# Shaping a nanobody to a helical face of prefoldin subunit beta

An exposed helical surface offers a binder little to reach into. Small nonpolar patches lie among amides and charges, so a partner has to cover the former while satisfying the latter or leaving them in water. The target here, prefoldin subunit beta, posed this problem to a nanobody. All structures were computed, and every verdict on binding is a prediction from a modelled interface, not a measurement.

Target sequence: MEMDQETQAKIQELQSYEQNLQALLMQKQAFQMELSETENALKEITSSNEDVFKIVGNIMIKSDKNKIEEDLRKKKDLMDLRLKSIEKQEADLAKQADELKKEVMKKIK

Starting nanobody: QVQLQESGGGLVQPGGSLRLSCAASGSLLSFEIFGWYRQPPGKQREWVATIGRHGSTAYADSVKGRFAISRDNAKNTVYLQMNDLKPEDTAVYYCNAADFFSDSWGQGTQVTVSS

This is the structural model for those sequences.
Amino acid sequence: MEMDQETQAKIQELQSYEQNLQALLMQKQAFQMELSETENALKEITSSNEDVFKIVGNIMIKSDKNKIEEDLRKKKDLMDLRLKSIEKQEADLAKQADELKKEVMKKIK
Amino acid sequence: QVQLQESGGGLVQPGGSLRLSCAASGSLLSFEIFGWYRQPPGKQREWVATIGRHGSTAYADSVKGRFAISRDNAKNTVYLQMNDLKPEDTAVYYCNAADFFSDSWGQGTQVTVSS
């Protein structure tokens, strides 16, 4: 039995929403991993009196601890904002998918 | 903001192959994730494949085993190898790059699979 054309299109749209949600989850995971690395670096730099070095090319250079810490905090703040933006996109898309799913379920016994 | 340019689209018969390229105007190492998306006629854009900074990949179920995403950091290019193409793969294919500050999208390349 053929489903009506409008319902078939909504099912295909729902599949696209679900694929796009998977893409957002992959993006979120990649950014969360980078944030975790940044937080670990901040923890190490703030809990240690040891000198700080950074790698430029294949050379290790002694660096200003306060400037490195400041740069890491700015990076962390931007990462937090980006992750919140991704979470909002994820929530909005999930809401749209759920609403469409309810519409489809009404038309199917 | 990086500029992305897709190429390699075209007309192909079912079962055929195409390789899409996405050339970036800057280093690929500046981005956490690259992706390929497609927009079939009359439908919303949908995710196809993703490759991370360290080479990890993921694919939509509809293309697993047929498509392969890869990257060449020296050429600042991401690729999508498409094998065993089907009529439902007909779409405009878009490249996407994301970092913590922005998303960048290409203008798209048309892929048409028709007998």
């Amino acid at each position: 039995m053929e489903m009506d054309q409008e319902t078939q299109a909504k099912i295909q749209e729902l599949q696209s929403y679900e694929q796009n949600l998977q893409a957002l989850l992959m993006q979120k995971q990649a950014f969360q991993m980078e944030l975790s690395e940044t937080e670990n670096a901040l923890k190490e730099i703030t809990s240690s009196n040891e000198d700080v070095f950074k790698i430029v090319g294949n050379i290790m250079i002694k660096s200003d601890k306060n400037k490195i810490e400041e740069d890491l905090r700015k990076k962390k703040d931007l990462m937090d904002l980006r992750l919140k933006s991704i979470e909002k996109q994820e929530a909005d898309l999930a809401k749209q998918a759920d609403e469409l799913k309810k519409e489809v379920m009404k038309k199917i016994k | 903001q990086v500029q992305l340019q897709e190429s390699g689209g075209g007309l192909v018969q079912p079962g055929g192959s195409l390789r899409l390229s996405c050339a970036a105007s800057g280093s690929l190492l500046s981005f956490e994730i690259f992706g390929w998306y497609r927009q079939p006629p009359g439908k919303q854009r949908e995710w196809v494949a993703t490759i991370g900074r360290h080479g990890s990949t993921a694919y939509a179920d509809s293309v697993k085993g047929r498509f392969a995403i890869s990257r060449d950091n020296a050429k600042n290019t991401v690729y999508l190898q498409m094998n065993d193409l089907k009529p439902e793969d007909t779409a405009v294919y878009y490249c996407n790059a994301a970092d913590f500050f922005s998303d960048s999208w290409g203008q798209g390349t048309q892929v048409t699979v028709s007998s």

Numbering is sequential along each chain and follows no antibody scheme. In the starting model, the nanobody's framework lay along the target from Gln12 to Met26, while its CDR1 and CDR3 loops met the region around target Phe31, Glu34 and Arg82. Each variant was made from the running best and compared with it.

## Ala98 to Val

Binder Ala98, in CDR3, rested against target Phe31. Mutating it to Val had a favorable effect on predicted binding, and the variant became the running best. Val98 kept that contact and also reached target Gln27, although binder Ile33 lost target Met26. The two added methyl groups probably filled spare room beside the aromatic ring.

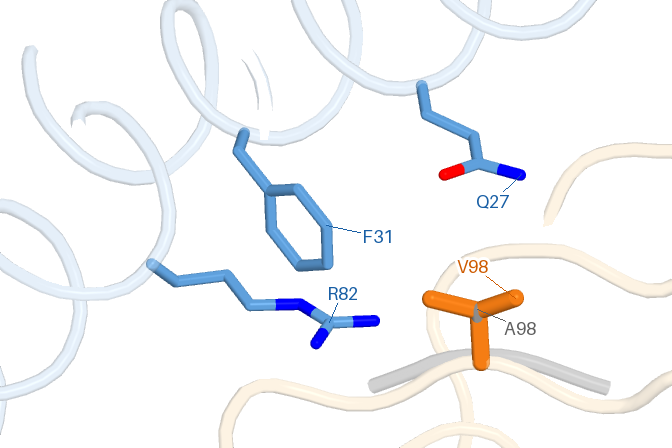
Ala98 to Val, with the old side chain gray, the new one orange, and target Gln27, Phe31 and Arg82 blue. Each close-up shows one of several predicted models, with close polar atoms joined by dashes; the text counts only contacts that most of the models share.

## Asp99 to Glu and Ser102 to Asp

In CDR3, Asp99 made a backbone hydrogen bond with target Arg82, which Ser102 only brushed. With Glu and Asp in their places, the nanobody was predicted to bind worse, and the pair was dropped. Both contacts persisted, but binder Glu32 and Phe100 left target Phe31, which the binder's own Phe31 now touched. That rearrangement may have been the cost.

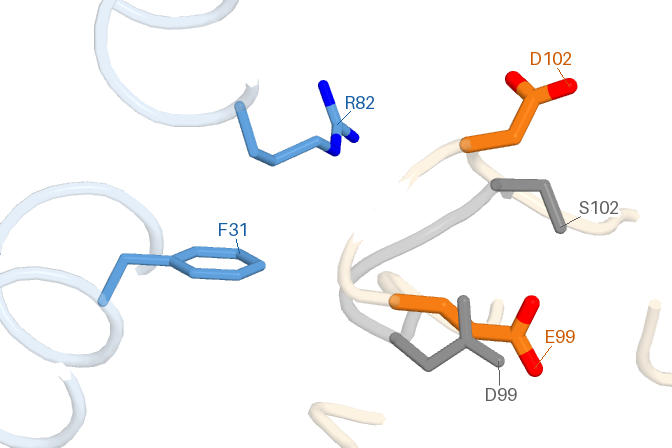
Asp99 to Glu and Ser102 to Asp, with target Phe31 and Arg82.

## Glu32 to Tyr, Phe100 to Met, Phe101 to His and Ser102 to Trp

Glu32 in CDR1 and Phe100 in CDR3 both touched target Phe31 and Glu34, and Phe100 also reached target Met79. Binder Phe101 lay on target Leu78, and Ser102 skimmed target Arg82. The four mutations severely impaired predicted binding and were discarded. No reliable binding arrangement emerged, so contacts could not explain the loss.

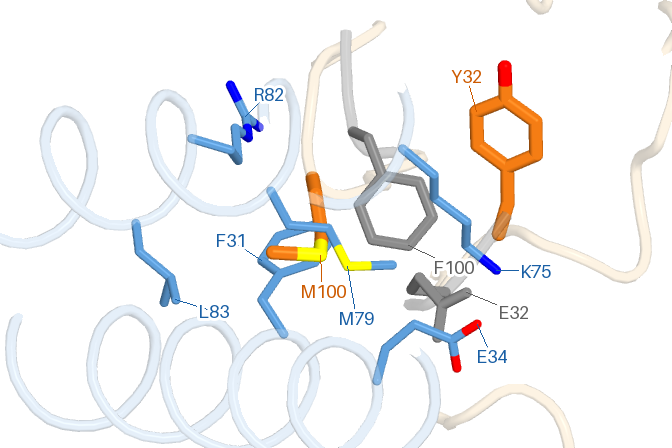
Phe100 to Met and Glu32 to Tyr, overlaid on the earlier pose, with target Phe31, Glu34 and Met79.

## Ser102 to Arg and Asp103 to Asn

In CDR3, Asp103 formed a salt bridge with target Arg82, with Ser102 at the margin. The predicted effect of mutating both was strongly unfavorable, and the running best stood. The nanobody docked differently, with Asn103 hydrogen bonded to target Gln15 and Arg102 grazing target Lys101. Removing an acid and adding a base beside an arginine plausibly disfavored the original placement.

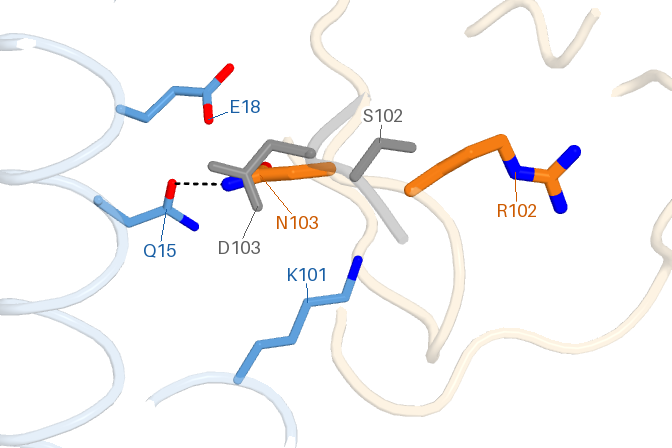
Asp103 to Asn and Ser102 to Arg, with the old binder overlaid on the new pose near target Gln15, Glu18 and Lys101.

## Ile33 to Tyr and Asp103 to Asn

Ile33 in CDR1 sat against target Gln27 and Ala30, while binder Asp103 paired with target Arg82. With Tyr and Asn installed, the nanobody was expected to bind far worse, and neither was kept. Its placement was uncertain, and either the added bulk or the lost charge could have been responsible.

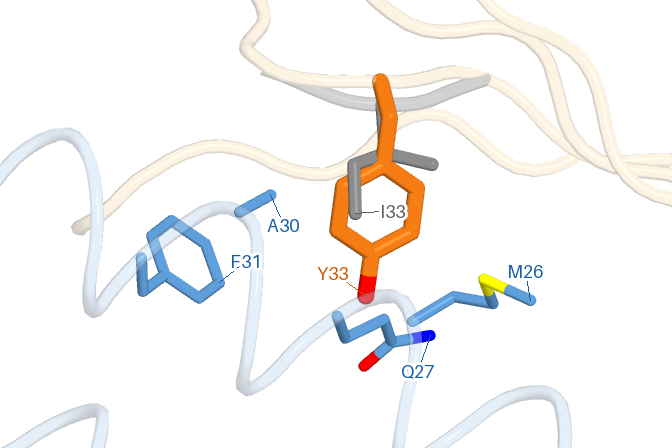
Ile33 to Tyr, overlaid on the earlier pose, with target Met26, Gln27, Ala30 and Phe31.

## Phe101 to Leu and Asp103 to Ser

Binder Phe101 covered target Leu78, and Asp103 supplied the salt bridge to target Arg82. Shrinking both sharply weakened predicted binding, so the variant was set aside. The model gave no dependable contacts to separate the two effects.

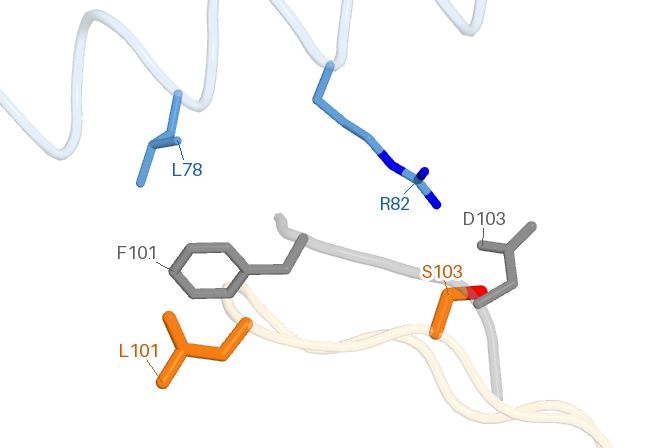
Phe101 to Leu and Asp103 to Ser, overlaid on the earlier pose, with target Leu78 and Arg82.

## Arg53 to Ser

Arg53 in CDR2 made only glancing contact with target Glu34. Its mutation to Ser was unfavorable for modelled binding, and Arg stayed. Ser53 was similarly peripheral, but CDR1 shifted: binder Ile33 replaced Glu32 against target Phe31, and binder Phe31 met target Glu34. Because charges attract at a distance, the arginine may have helped without close packing.

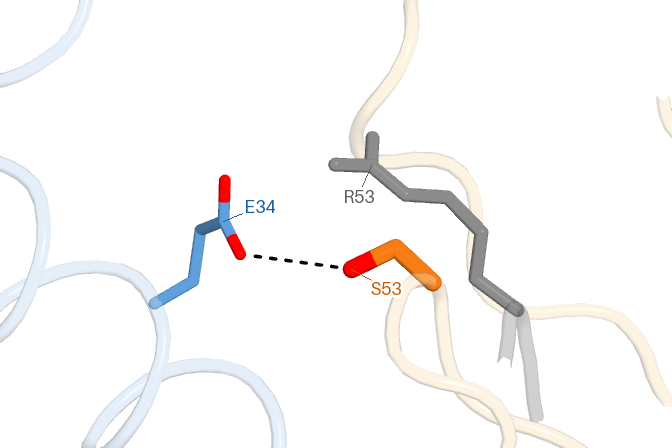
Arg53 to Ser, with target Glu34.

## Glu32 to Ile, Ile33 to Thr, Asp99 to Leu and Phe100 to Val

Between them, binder Glu32, Ile33 and Phe100 covered target Gln27, Ala30, Phe31, Glu34 and Met79, while Asp99 made its backbone bond to target Arg82. With all four replaced, predicted binding was far worse, and the running best remained. No trustworthy interface emerged to show which mutation mattered.

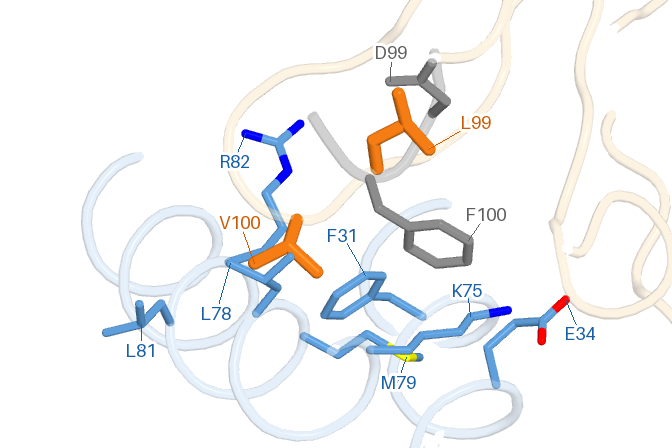
Phe100 to Val and Asp99 to Leu, with target Phe31, Glu34, Leu78, Met79 and Arg82.

## Val98 to Arg and Ser102 to Pro

Binder Val98 nestled against target Gln27 and Phe31, and Ser102 lay just within reach of target Arg82. These mutations greatly impaired computed binding and were dropped. The model could not place the variant with confidence. Arginine may have been too large and polar for its site, or proline may have distorted the loop.

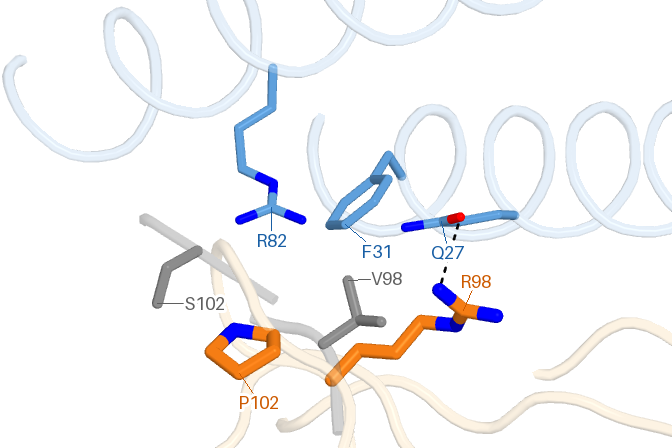
Val98 to Arg and Ser102 to Pro, with target Gln27, Phe31 and Arg82.

## Asn96 to Arg, Val98 to Arg, Ser102 to Thr and Asp103 to Ser

In CDR3, Asn96 brushed target Gln27, Val98 touched target Gln27 and Phe31, and Ser102 adjoined the salt bridge from Asp103 to target Arg82. The combined predicted effect was strongly unfavorable, and nothing was carried forward. The docking was unresolved, but a much more positive loop would plausibly repel the target's arginine.

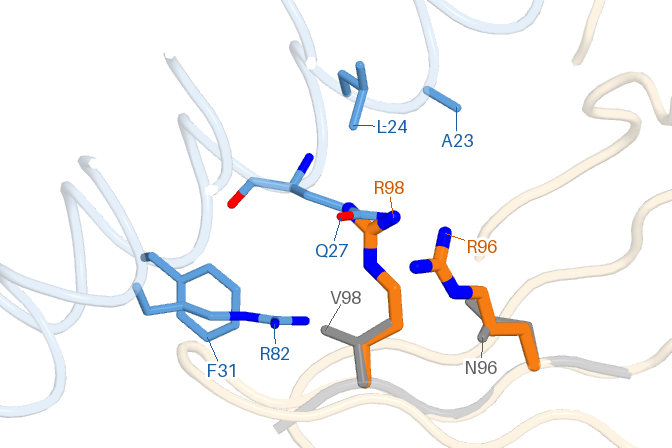
Val98 to Arg and Asn96 to Arg, overlaid on the earlier pose, with target Gln27, Phe31 and Arg82.

## Ile33 to Trp and Val98 to Tyr

Binder Ile33 and Val98 shared target Gln27 and touched target Ala30 and Phe31, respectively. With two aromatics there, the nanobody was predicted to bind far worse, and both were rejected. No clear binding mode remained, perhaps because large rings overfilled the space between the loops and the helix.

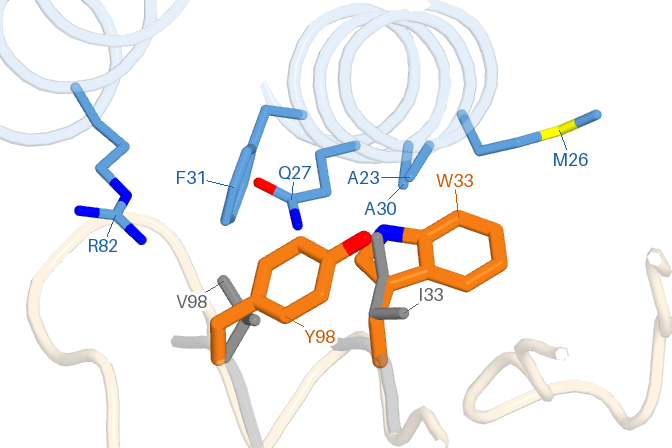
Ile33 to Trp and Val98 to Tyr, overlaid on the earlier pose, with target Met26, Gln27, Ala30 and Phe31.

## Asn96 to Phe

Binder Asn96 had only slight contact with target Gln27. Mutating it to Phe severely impaired predicted binding, so Asn was retained. There was no reliable interface to inspect. A residue at the base of CDR3 may help shape the loop, or simply have no room to grow.

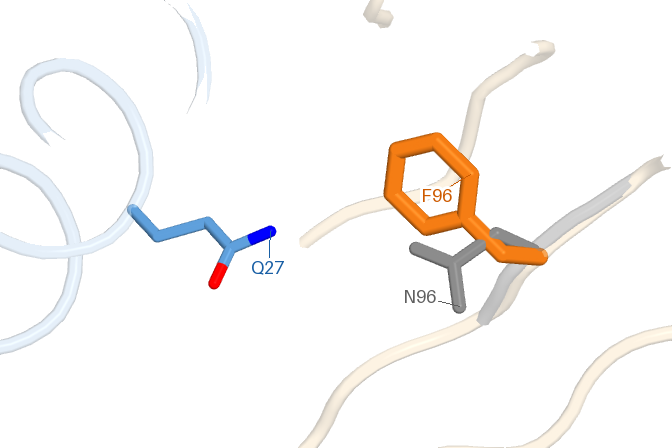
Asn96 to Phe, overlaid on the earlier pose, with target Gln27.

## Ile33 to Leu and Phe101 to Ile

Binder Ile33 contacted target Gln27 and Ala30, and Phe101 leaned on target Leu78. Together the mutations were favorable for predicted binding, giving a new running best.

Leu33 kept the same partners, while Ile101 only grazed target Leu78 and Arg82. Binder Phe100 gained target Leu78 and left target Glu34, and framework Trp47 gained target Met26. Binder Asp99 and Asp103 both lost their bonds to target Arg82. Better nonpolar packing may have outweighed those losses, though neither mutation can be credited alone.

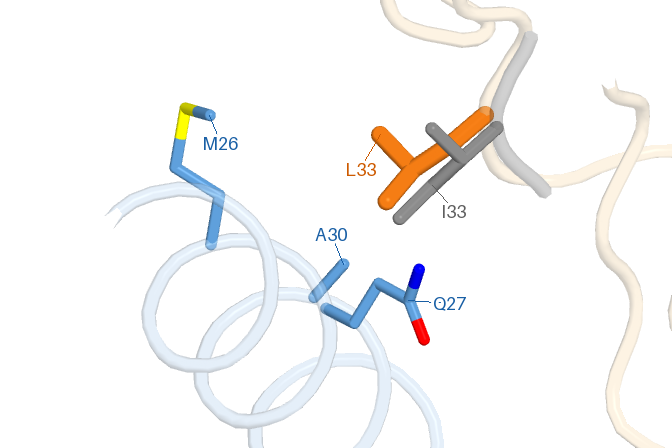
Ile33 to Leu, with target Met26, Gln27 and Ala30.

## Asp103 to Tyr

Binder Asp103 now scarcely reached target Arg82. With Tyr in its place, the nanobody was expected to bind far worse, and Asp stayed. The variant found no convincing placement. The acid may have attracted the arginine even without a salt bridge, or the ring may not have fitted.

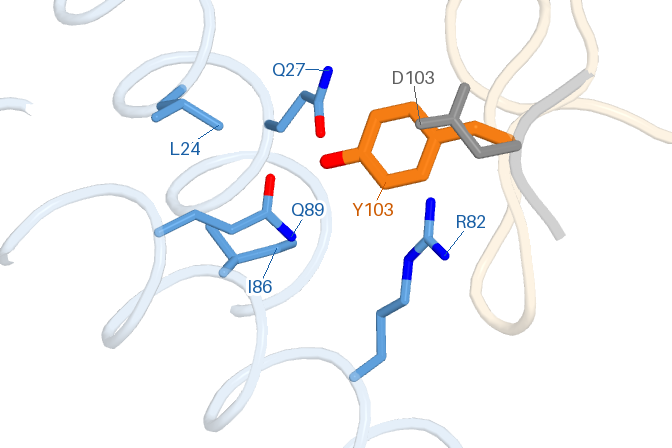
Asp103 to Tyr, overlaid on the earlier pose, with target Leu24, Gln27, Arg82 and Ile86.

## Leu29 to Glu, Glu32 to Leu, Phe100 to Val and Ile101 to Glu

In CDR1, Leu29 had no consistent target contact, and Glu32 touched target Phe31 near the like charge of target Glu34. Binder Phe100 spanned target Phe31, Lys75, Leu78 and Met79, while Ile101 skimmed target Leu78 and Arg82. The four mutations improved predicted binding, and all entered the running best.

Leu32 lay against target Phe31 and Glu34. Val100 gave up target Phe31, kept its other three partners and added a backbone hydrogen bond to target Arg82. Binder Asp99 and Asp103 regained their bonds to that arginine, and Thr50 in CDR2 met target Met26. Both new glutamates stayed peripheral.

Relief of charge repulsion and better bonding to the arginine are plausible reasons, but no mutation was isolated. Val100 had also appeared in a much poorer variant, which shows how little a group's outcome says about one member.

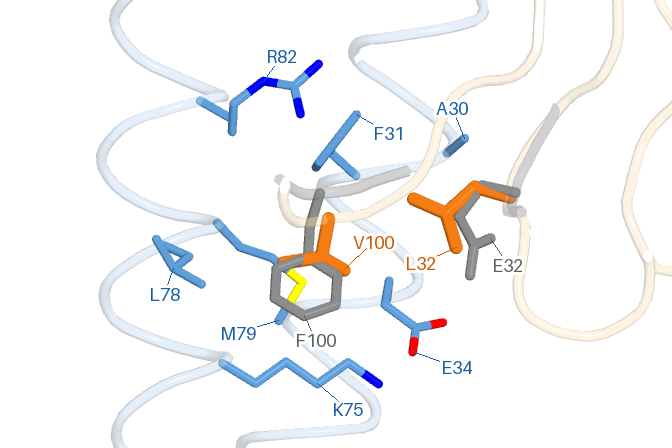
Phe100 to Val and Glu32 to Leu, with target Phe31, Glu34, Lys75, Leu78, Met79 and Arg82.

## Leu32 to Lys and Val98 to Ile

Binder Leu32 and Val98 both touched target Phe31, and Leu32 also met target Glu34. The predicted effect of the pair was strongly unfavorable, leaving the running best unchanged. Although lysine could in principle pair with the glutamate, no credible complex emerged. Charge beside the ring, or crowding by isoleucine, may have interfered.

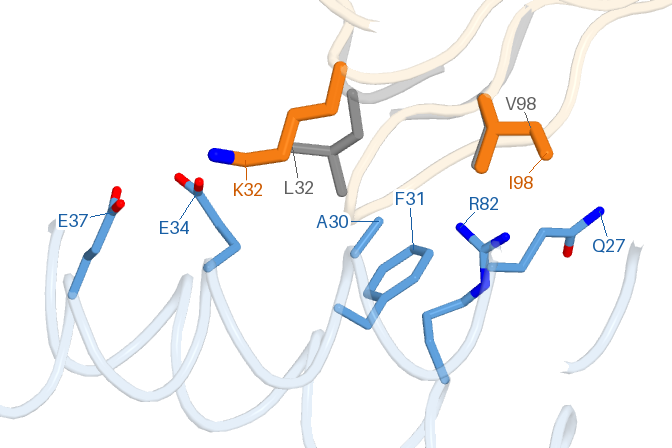
Leu32 to Lys and Val98 to Ile, overlaid on the earlier pose, with target Gln27, Phe31, Glu34 and Glu37.

## Ser102 to Gly

Binder Ser102 lightly touched target Arg82. With Gly there, the nanobody was predicted to bind about the same, and Ser was kept. Gly102 remained marginal, while binder Val100 traded its backbone bond to target Arg82 for contact with target Phe31. The serine side chain probably contributed little.

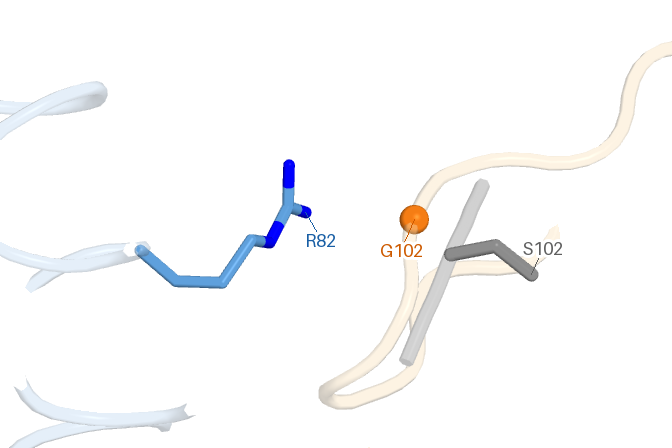
Ser102 to Gly, with target Arg82.

## Leu32 to Phe and Leu33 to Ile

Binder Leu32 rested on target Phe31 and Glu34, and Leu33 on target Gln27 and Ala30. Replacing them impaired modelled binding, and the leucines stayed. The new residues kept those contacts and Ile33 added target Met26, but binder Asp103 lost its salt bridge to target Arg82. Reshaping CDR1 may have nudged CDR3 out of position.

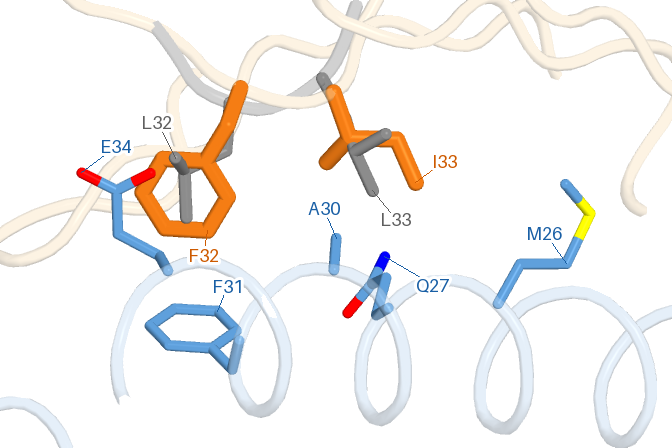
Leu32 to Phe and Leu33 to Ile, with target Met26, Gln27, Ala30, Phe31 and Glu34.

## The resulting nanobody

The overall best carried Leu29 to Glu, Glu32 to Leu, Ile33 to Leu, Ala98 to Val, Phe100 to Val and Phe101 to Glu. It was predicted to bind far better than the starting design, with a confidently modelled interface.

Final sequence: QVQLQESGGGLVQPGGSLRLSCAASGSLESFLLFGWYRQPPGKQREWVATIGRHGSTAYADSVKGRFAISRDNAKNTVYLQMNDLKPEDTAVYYCNAVDVESDSWGQGTQVTVSS

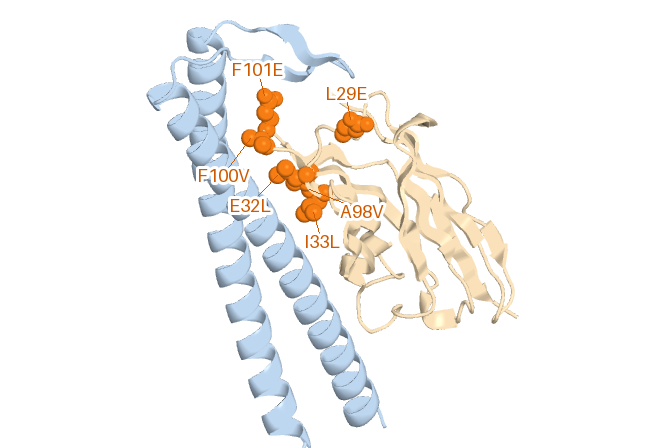
The whole final complex, with the target pale blue, the binder pale orange and side chains that differ from the start as orange spheres.

## What this target wants from a binder

The predictions favored modest aliphatic side chains at the center of the interface: binder Leu32 and Val98 against target Phe31, Leu33 against target Gln27 and Ala30, and Val100 against target Lys75, Leu78 and Met79. Of these, only Val98 was tested alone.

Around that center, they favored complementary charges. In the final model, binder Arg53 formed a salt bridge with target Glu34, and binder Asp103 formed one with target Arg82, supported by backbone bonds from binder positions 99 and 100. Framework residues 43 to 47, never varied, supplied hydrogen bonds to target Gln12, Ser16, Gln19 and Asn20, while binder Trp47, Thr50 and Ala58 covered target Met26.

Single mutations argued against Ser at binder position 53, Phe at 96 and Tyr at 103, whereas 102 tolerated Gly. Less directly, combined mutations argued against aromatics at 32 or 33, Lys at 32 and side chains larger than Val at 98. Every variant lacking Asp103 was predicted to bind far worse, so the predictions favored keeping that acid opposite the target's arginine.